The surface that the binder covered on its target, a Fic family protein from Burkholderiales, was mostly helical, with hydrophobic side chains lying among arginines and histidines next to a short loop. The binder was a nanobody. All structures and binding outcomes were predicted by computer, and none was measured at the bench.

Target sequence: MKLRDLLENTRYQIENHVFDPDEVAVRFHHQLVLIHGFPNGNGRHARLMADLLIMRLGRPRLTWGSASASLNPAGAIREKYLIALRAGDQGQIDGLIEFARS

Starting nanobody: QVQLQESGGGLVQAGGSLRLSCAASGNTDHIFSMGWYRQAPGKEREFVASIILGVLTDYADSVKGRFTISRDNAKNTVYLQMNSLKPEDTAVYYCAVLRIDSGNPFRLYEYWGQGTQVTVSS

A model of the two together, with the target as the first chain:
Amino acid sequence: MKLRDLLENTRYQIENHVFDPDEVAVRFHHQLVLIHGFPNGNGRHARLMADLLIMRLGRPRLTWGSASASLNPAGAIREKYLIALRAGDQGQIDGLIEFARS
Amino acid sequence: QVQLQESGGGLVQAGGSLRLSCAASGNTDHIFSMGWYRQAPGKEREFVASIILGVLTDYADSVKGRFTISRDNAKNTVYLQMNSLKPEDTAVYYCAVLRIDSGNPFRLYEYWGQGTQVTVSS
């Protein structure tokens, strides 16, 4: 899937209320990672666009495992994030949604 | 590279209306948001309005209820409908675009127009 298609699909989901706002933002993040791979060293920027979307949808910022700073170093929090991402690859997005609010 | 061209500025009496337009050209794929900022003489540039993905709008408190931002989904053009104009709205209005980098989707590029003058007389 190309980035243009992701932007168009996300617009459609928003306009037609296809998903809860949390799910829209988290699916956008997940698809962005799938299209371009997980970037080295800039986890904060990877979550930035999802955080912008969720705030414009009228929801509090996502916490991404109790604050964004904890995803850069290796550890239990990063492992939970990666497990949730891989479940999303298999079509199970609920884990990633739960992580993004944890 | 994205080039932005604003138009629609001018002189208008208080209480009047203007519609600003901003046309984006060049590498316009992957535009994440488009918006408007303004700068009055002697003041810092301030946020006016933005639209994410052509659907999610945000406004500065000072213009909420009076200004409406919209985007032509078929074109790369954003509009600012300004109603109930006040002398305090006098400023140069700048169009701004955030574009996602095609090689690194976690990098945003910011582009600015040259500005269009809006003058509201009492």

In the starting model, CDR1 placed F32 against the target's F28, M49, L52 and L53. CDR2 lay along target residues from L7 to E15 and around R56, while CDR3 reached from the target's L3 and M49 across to H36, P39 and H45. Each mutant was made from the current lead, initially this design, and compared with it.

The first mutant combined I to V at position 52, L to V at position 56, S to H at position 102 and F to R at position 106, and its computed binding fell sharply. The binder's I52 and L56 had rested against target R56, and F106 against a patch including target L32, V33 and P39. The mutant could not be placed reliably. Shorter hydrophobic side chains or the new charge could have been responsible.

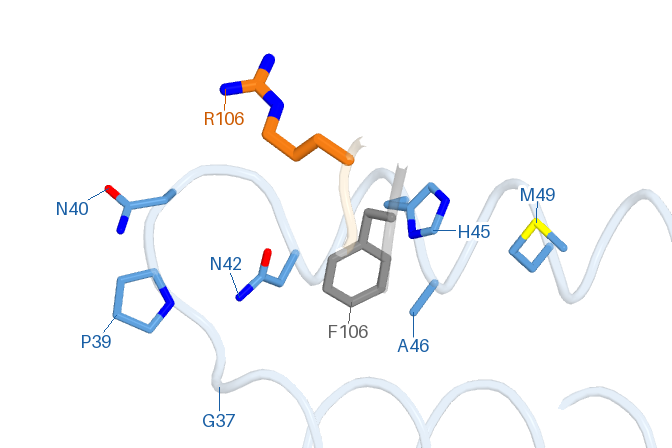
F to R at position 106, with the old side chain in gray, the new in orange, and target residues including P39, H45 and A46 in blue. Only one of the repeated predictions is pictured each time, with dashes for its possible hydrogen bonds; the text counts only contacts that most of the models share.

Changing H to G at position 30 and F to Q at position 106 raised computed binding, and this mutant became the current lead. H30 had leaned on the target's L3 and R4, whereas G30 only grazed L3 and L7. Q106 exchanged the ring's largely hydrophobic contacts for target N42 and H45, with a backbone hydrogen bond to H45. Framework N73 also reached target R11, while F32 lost target L53. Removing bulk may have helped the loops settle, although neither change was tested alone.

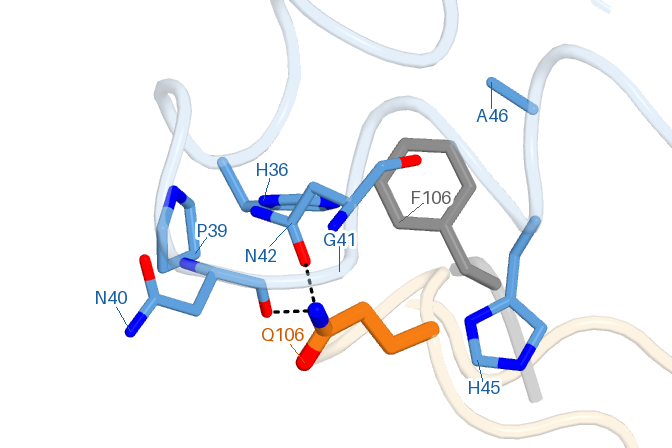
F to Q at position 106, near target H36, P39, N42 and H45.

With L to D at position 53, the nanobody was expected to be a much weaker binder. This CDR2 leucine had sat against the target's L7 and T10, and no dependable arrangement emerged with aspartate. The likely cost was burying a charge on a surface that offered little to replace its surrounding water.

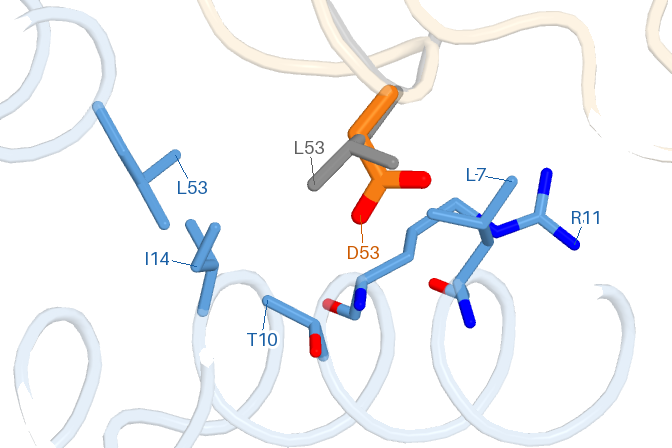
L to D at position 53, overlaid on the earlier pose, with target L7, T10, R11 and I14.

Pairing S to Y at position 50 with G to S at position 103 sent computed binding steeply down. The original residues had only brushed the target's R56 and H36, respectively, and the mutant's placement was uncertain. Such light contacts did not explain the loss, though either site may have lacked room for a larger residue.

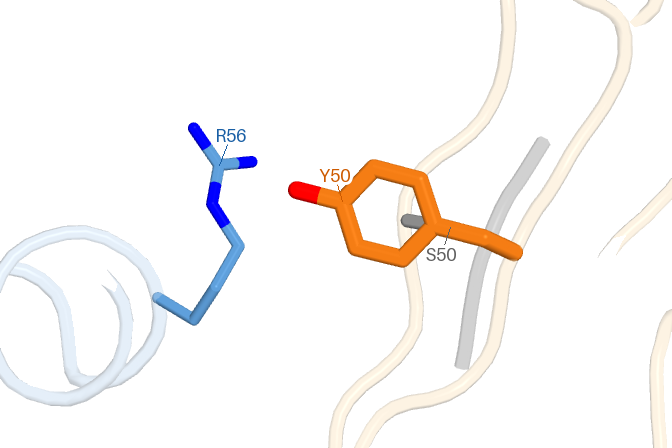
S to Y at position 50, beside target R56.

The change of I to L at position 100 left computed binding about level and was not kept. Both isomers touched the target's L3 and M49, suggesting that this hydrophobic patch accepted either branching pattern. Elsewhere, binder N73 lost its contact with target R11.

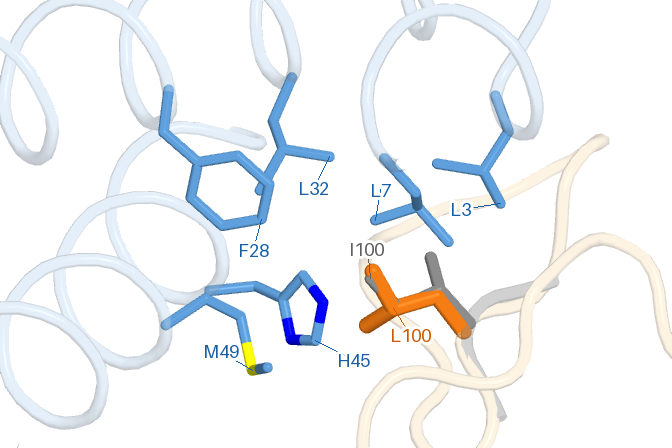
I to L at position 100, among target L3, F28, L32 and M49.

A mutant carrying L to Y at position 56 and S to F at position 102 was predicted to bind far more weakly. L56 had fitted against the target's I14, R56 and L57, and S102 in the current lead lay against target L3. Either aromatic ring might have crowded its site, but there was no trustworthy model of the complex to show this.

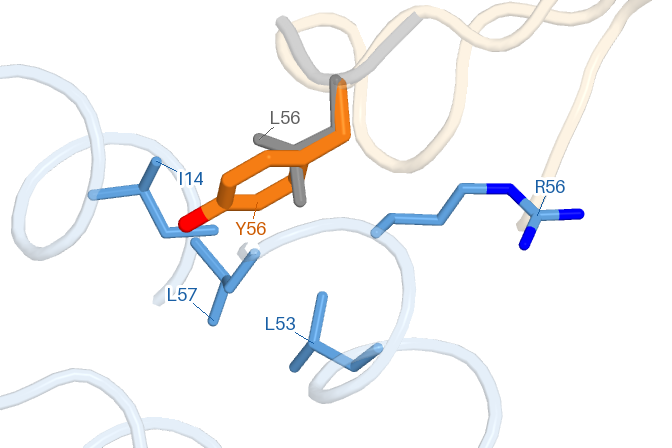
L to Y at position 56, superimposed on the earlier pose, with target I14, R56 and L57.

After G to I at position 30 and Q to F at position 106, computed binding went down. G30 had skimmed target L3 and L7, and Q106 had engaged target N42 and H45; their replacements could not be located with confidence. Restoring bulk at both sites agreed with the earlier inference that smaller residues fitted better, again without separating the two.

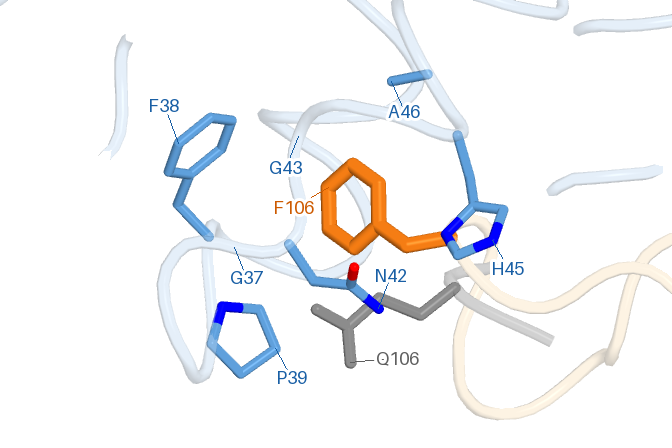
Q to F at position 106, with target P39, N42, H45 and A46.

Changing T to G at position 57 made no appreciable difference to computed binding, so the current lead stood. The threonine had no consistent partner, and the glycine just reached target R56. New backbone hydrogen bonds, from binder L56 to target R56 and from binder P105 to target H45, brought no evident benefit.

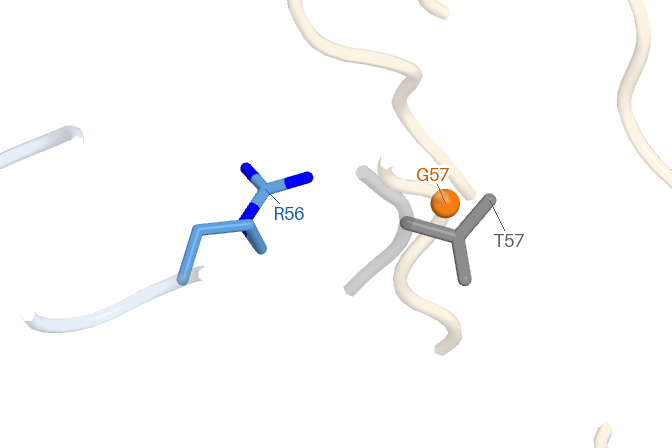
T to G at position 57, next to target R56.

The combination of D to E at position 29, I to K at position 31, D to Y at position 58 and S to I at position 102 lowered computed binding greatly. D29 and D58 had formed salt bridges with the target's R4 and R56, while I31 lightly touched target L7 and S102 met target L3. Disturbed charge pairing or a lysine near hydrophobic surface could have contributed, but the mutant's contacts were unresolved.

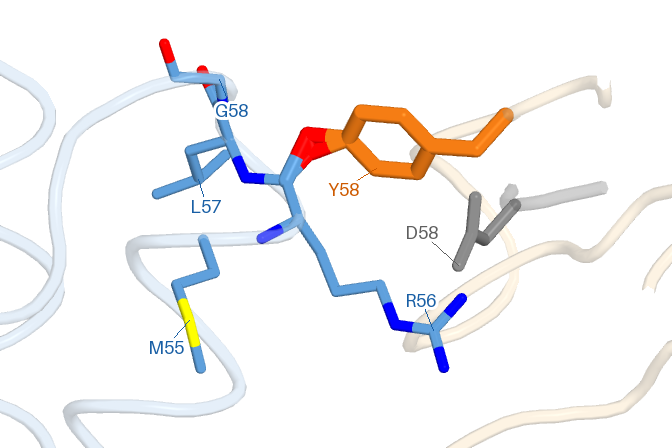
D to Y at position 58, with target M55, R56 and L57.

A mutant with T to G at position 57, I to L at position 100, D to N at position 101 and P to V at position 105 was expected to be a stronger binder, and all four changes were carried forward. G57 grazed target R56, to which the L56 backbone again bonded, and L100 retained target L3 and M49. Residue 101 went from brushing target L3 to a backbone hydrogen bond with H36, and residue 105 moved from target H36 to N40. The N104 backbone gained a bond to target N42 as the Q106 backbone lost its bond to H45. Because the first two changes had been neutral singly, the gain plausibly came from the rearranged CDR3 tip or from the combination.

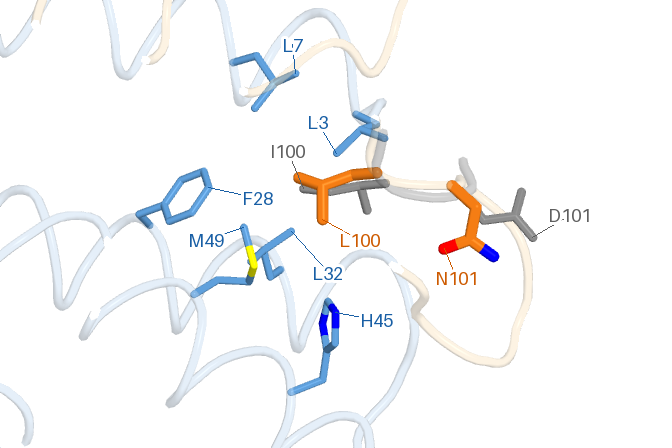
I to L at position 100 and D to N at position 101, with target L3, L32, H45 and M49.

Introducing D to Y at position 29 with F to Y at position 32 caused a large drop in computed binding. D29 had contacted target R4, and F32 had nestled against target F28 and M49. No reliable complex was obtained. A hydroxyl may have been costly in that nonpolar site, but so may the loss of a negative charge beside the arginine.

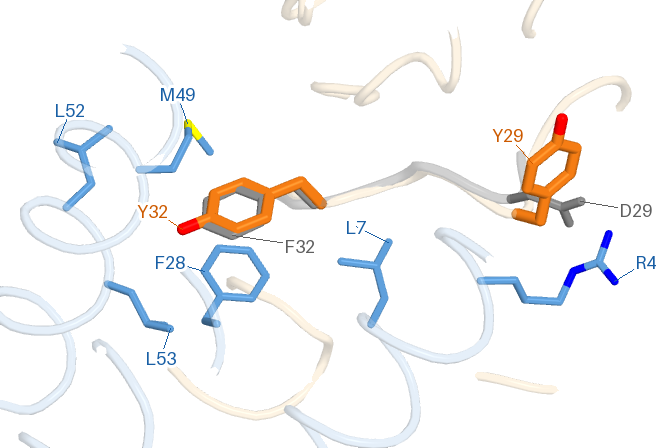
F to Y at position 32 and D to Y at position 29, with target R4, F28 and M49.

With V to A at position 105 and R to I at position 107, computed binding held roughly steady, and neither change was adopted. R107 had scarcely reached target H45, whereas I107 lay against H36, N42 and H45. However, A105 gave up valine's contact with target N40 and only brushed N42, and other losses included the N104 backbone bond to target N42. Gains and losses apparently cancelled.

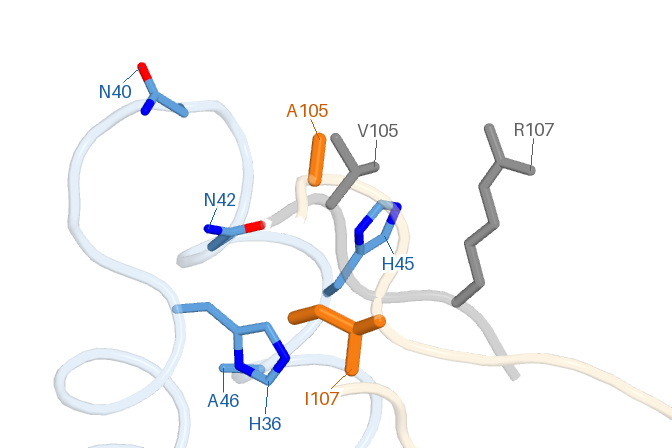
R to I at position 107 and V to A at position 105, with target H36, N40, N42 and H45.

Together, F to Y at position 32, L to Y at position 56, G to S at position 103 and N to T at position 104 gave a much weaker predicted binder. The changes affected the hydrophobic contacts of F32 and L56, the light touch of G103 on target H36, and N104, whose backbone bonded to target N42. The mutant had no clear placement. Its first three changes had each appeared in other poor mutants, but never alone, so the cause remained open.

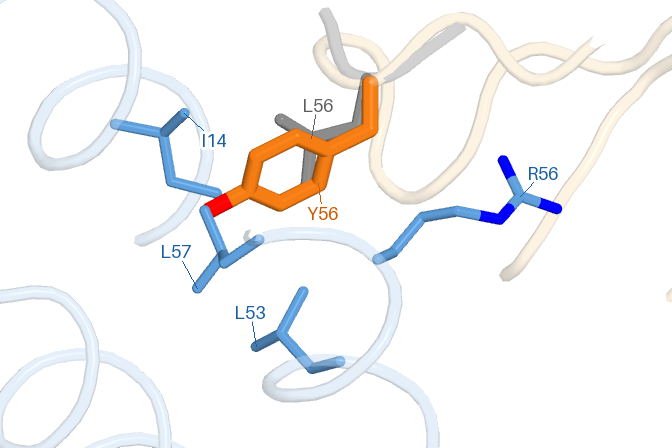
L to Y at position 56, laid onto the earlier pose, beside target I14, L53, R56 and L57.

The single change of L to T at position 53 also cut computed binding severely. Leucine's contacts with target L7 and T10 gave way to an uncertain arrangement. Threonine is uncharged, so charge alone could not account for this position's sensitivity; the site seemed to need a longer nonpolar side chain.

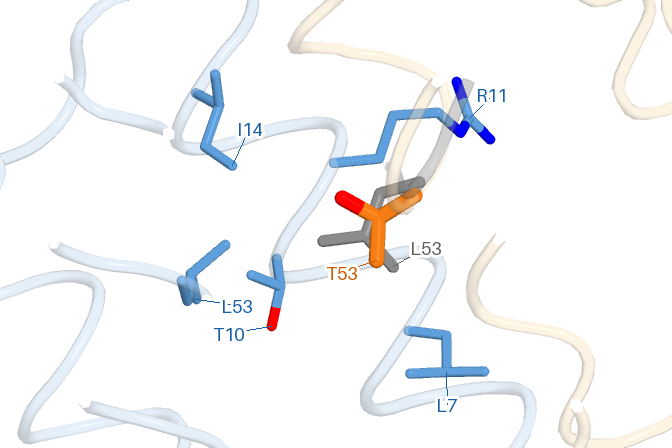
L to T at position 53, overlaid on the earlier pose, with target L7, T10 and I14.

The change of Q to A at position 106 drove computed binding far up, making this mutant the current lead. Glutamine had by then formed hydrogen bonds with the target's H36, H45 and L32 backbone. Alanine lost these but still sat against H36, N42 and H45 and kept its own backbone bond to N42, while binder N104 gained a backbone bond to target N40. A methyl group probably let the loop seat more comfortably. Hydrogen bonds from a long polar side chain do not always repay the cost of immobilizing it and stripping away its water.

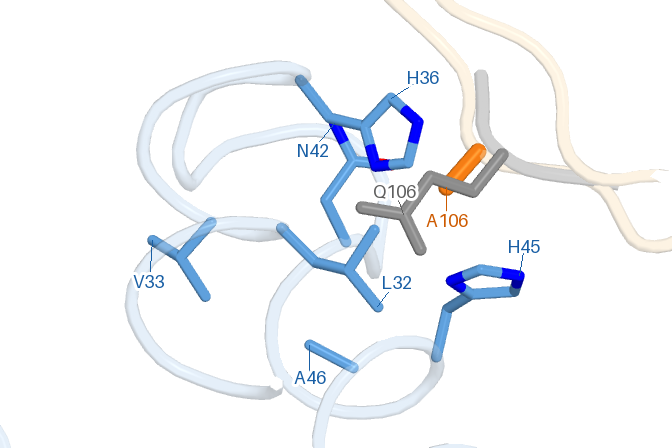
Q to A at position 106, among target L32, H36, N42 and H45.

Computed binding was essentially unchanged by L to M at position 53, and leucine was retained. Methionine preserved the contacts with target L7 and T10 and extended to F28. Its tolerance supported the idea that this site needed a sizeable nonpolar side chain, though the extra reach brought no clear gain.

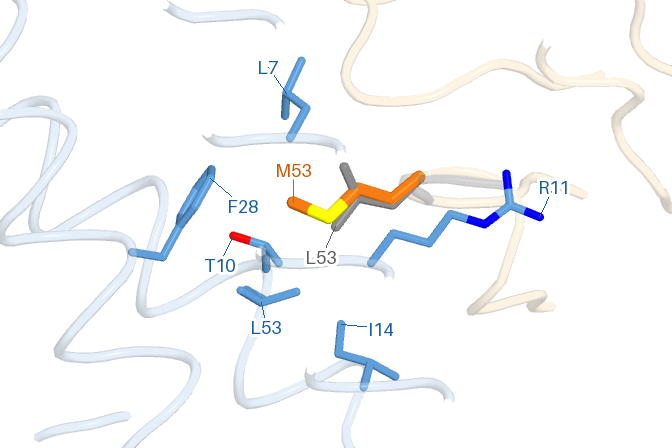
L to M at position 53, with target L7, T10 and F28.

The mutant with F to K at position 32 was expected to be a far weaker binder. The ring had rested on target F28 and M49, and with lysine no convincing complex was found. This isolated change suggested that a flexible, charged side chain could not stand in for phenylalanine on that hydrophobic patch.

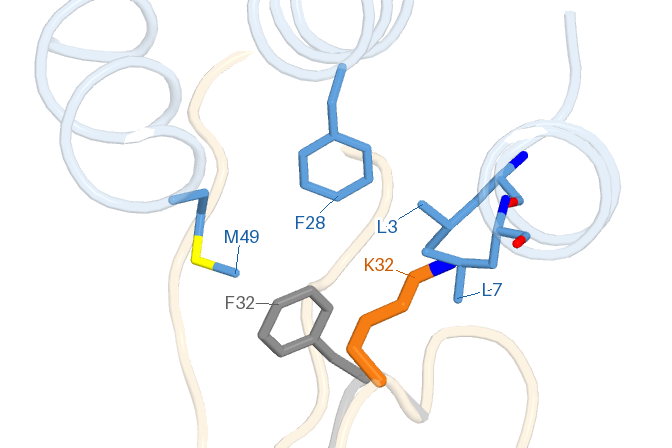
F to K at position 32, superimposed on the earlier pose, with target L3, L7, F28 and M49.

The best design overall was the lead that acquired A106, and it was predicted to bind far more strongly than the starting nanobody, with a confidently modelled interface. It differed from the start by G30, G57, L100, N101, V105 and A106.

Final nanobody: QVQLQESGGGLVQAGGSLRLSCAASGNTDGIFSMGWYRQAPGKEREFVASIILGVLGDYADSVKGRFTISRDNAKNTVYLQMNSLKPEDTAVYYCAVLRLNSGNVARLYEYWGQGTQVTVSS

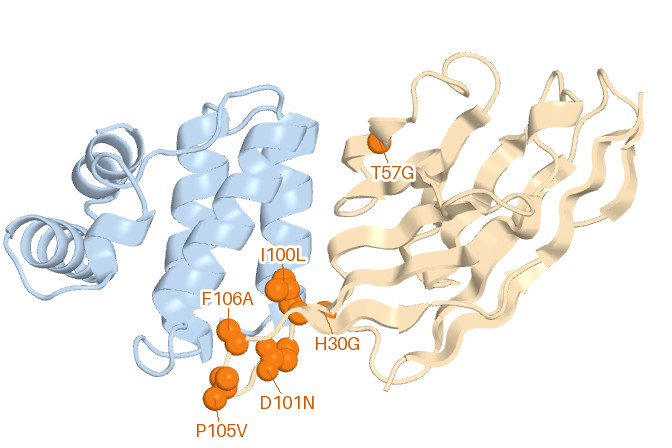
The whole final complex, with the target in pale blue, the binder in pale orange and side chains that differ from the start as orange spheres.

Taken together, the predictions favored a binder with nonpolar side chains on the target's helices: phenylalanine at position 32 against F28 and M49, leucine or methionine at 53 against L7 and T10, and leucine or isoleucine at 100 against L3 and M49. The binder's V55 and L56 covered target I14, and D29 and D58 lay beside target R4 and R56, although their individual importance was not established. At the more polar patch formed by target H36, N40, N42 and H45, the models preferred a small alanine at position 106 in a loop that hydrogen-bonded through its backbone. They argued most clearly against short polar or acidic residues at 53 and lysine at 32. More tentatively, because those changes came in combinations, they disfavored tyrosine at 32 or 56 and bulky residues at 30 and 106.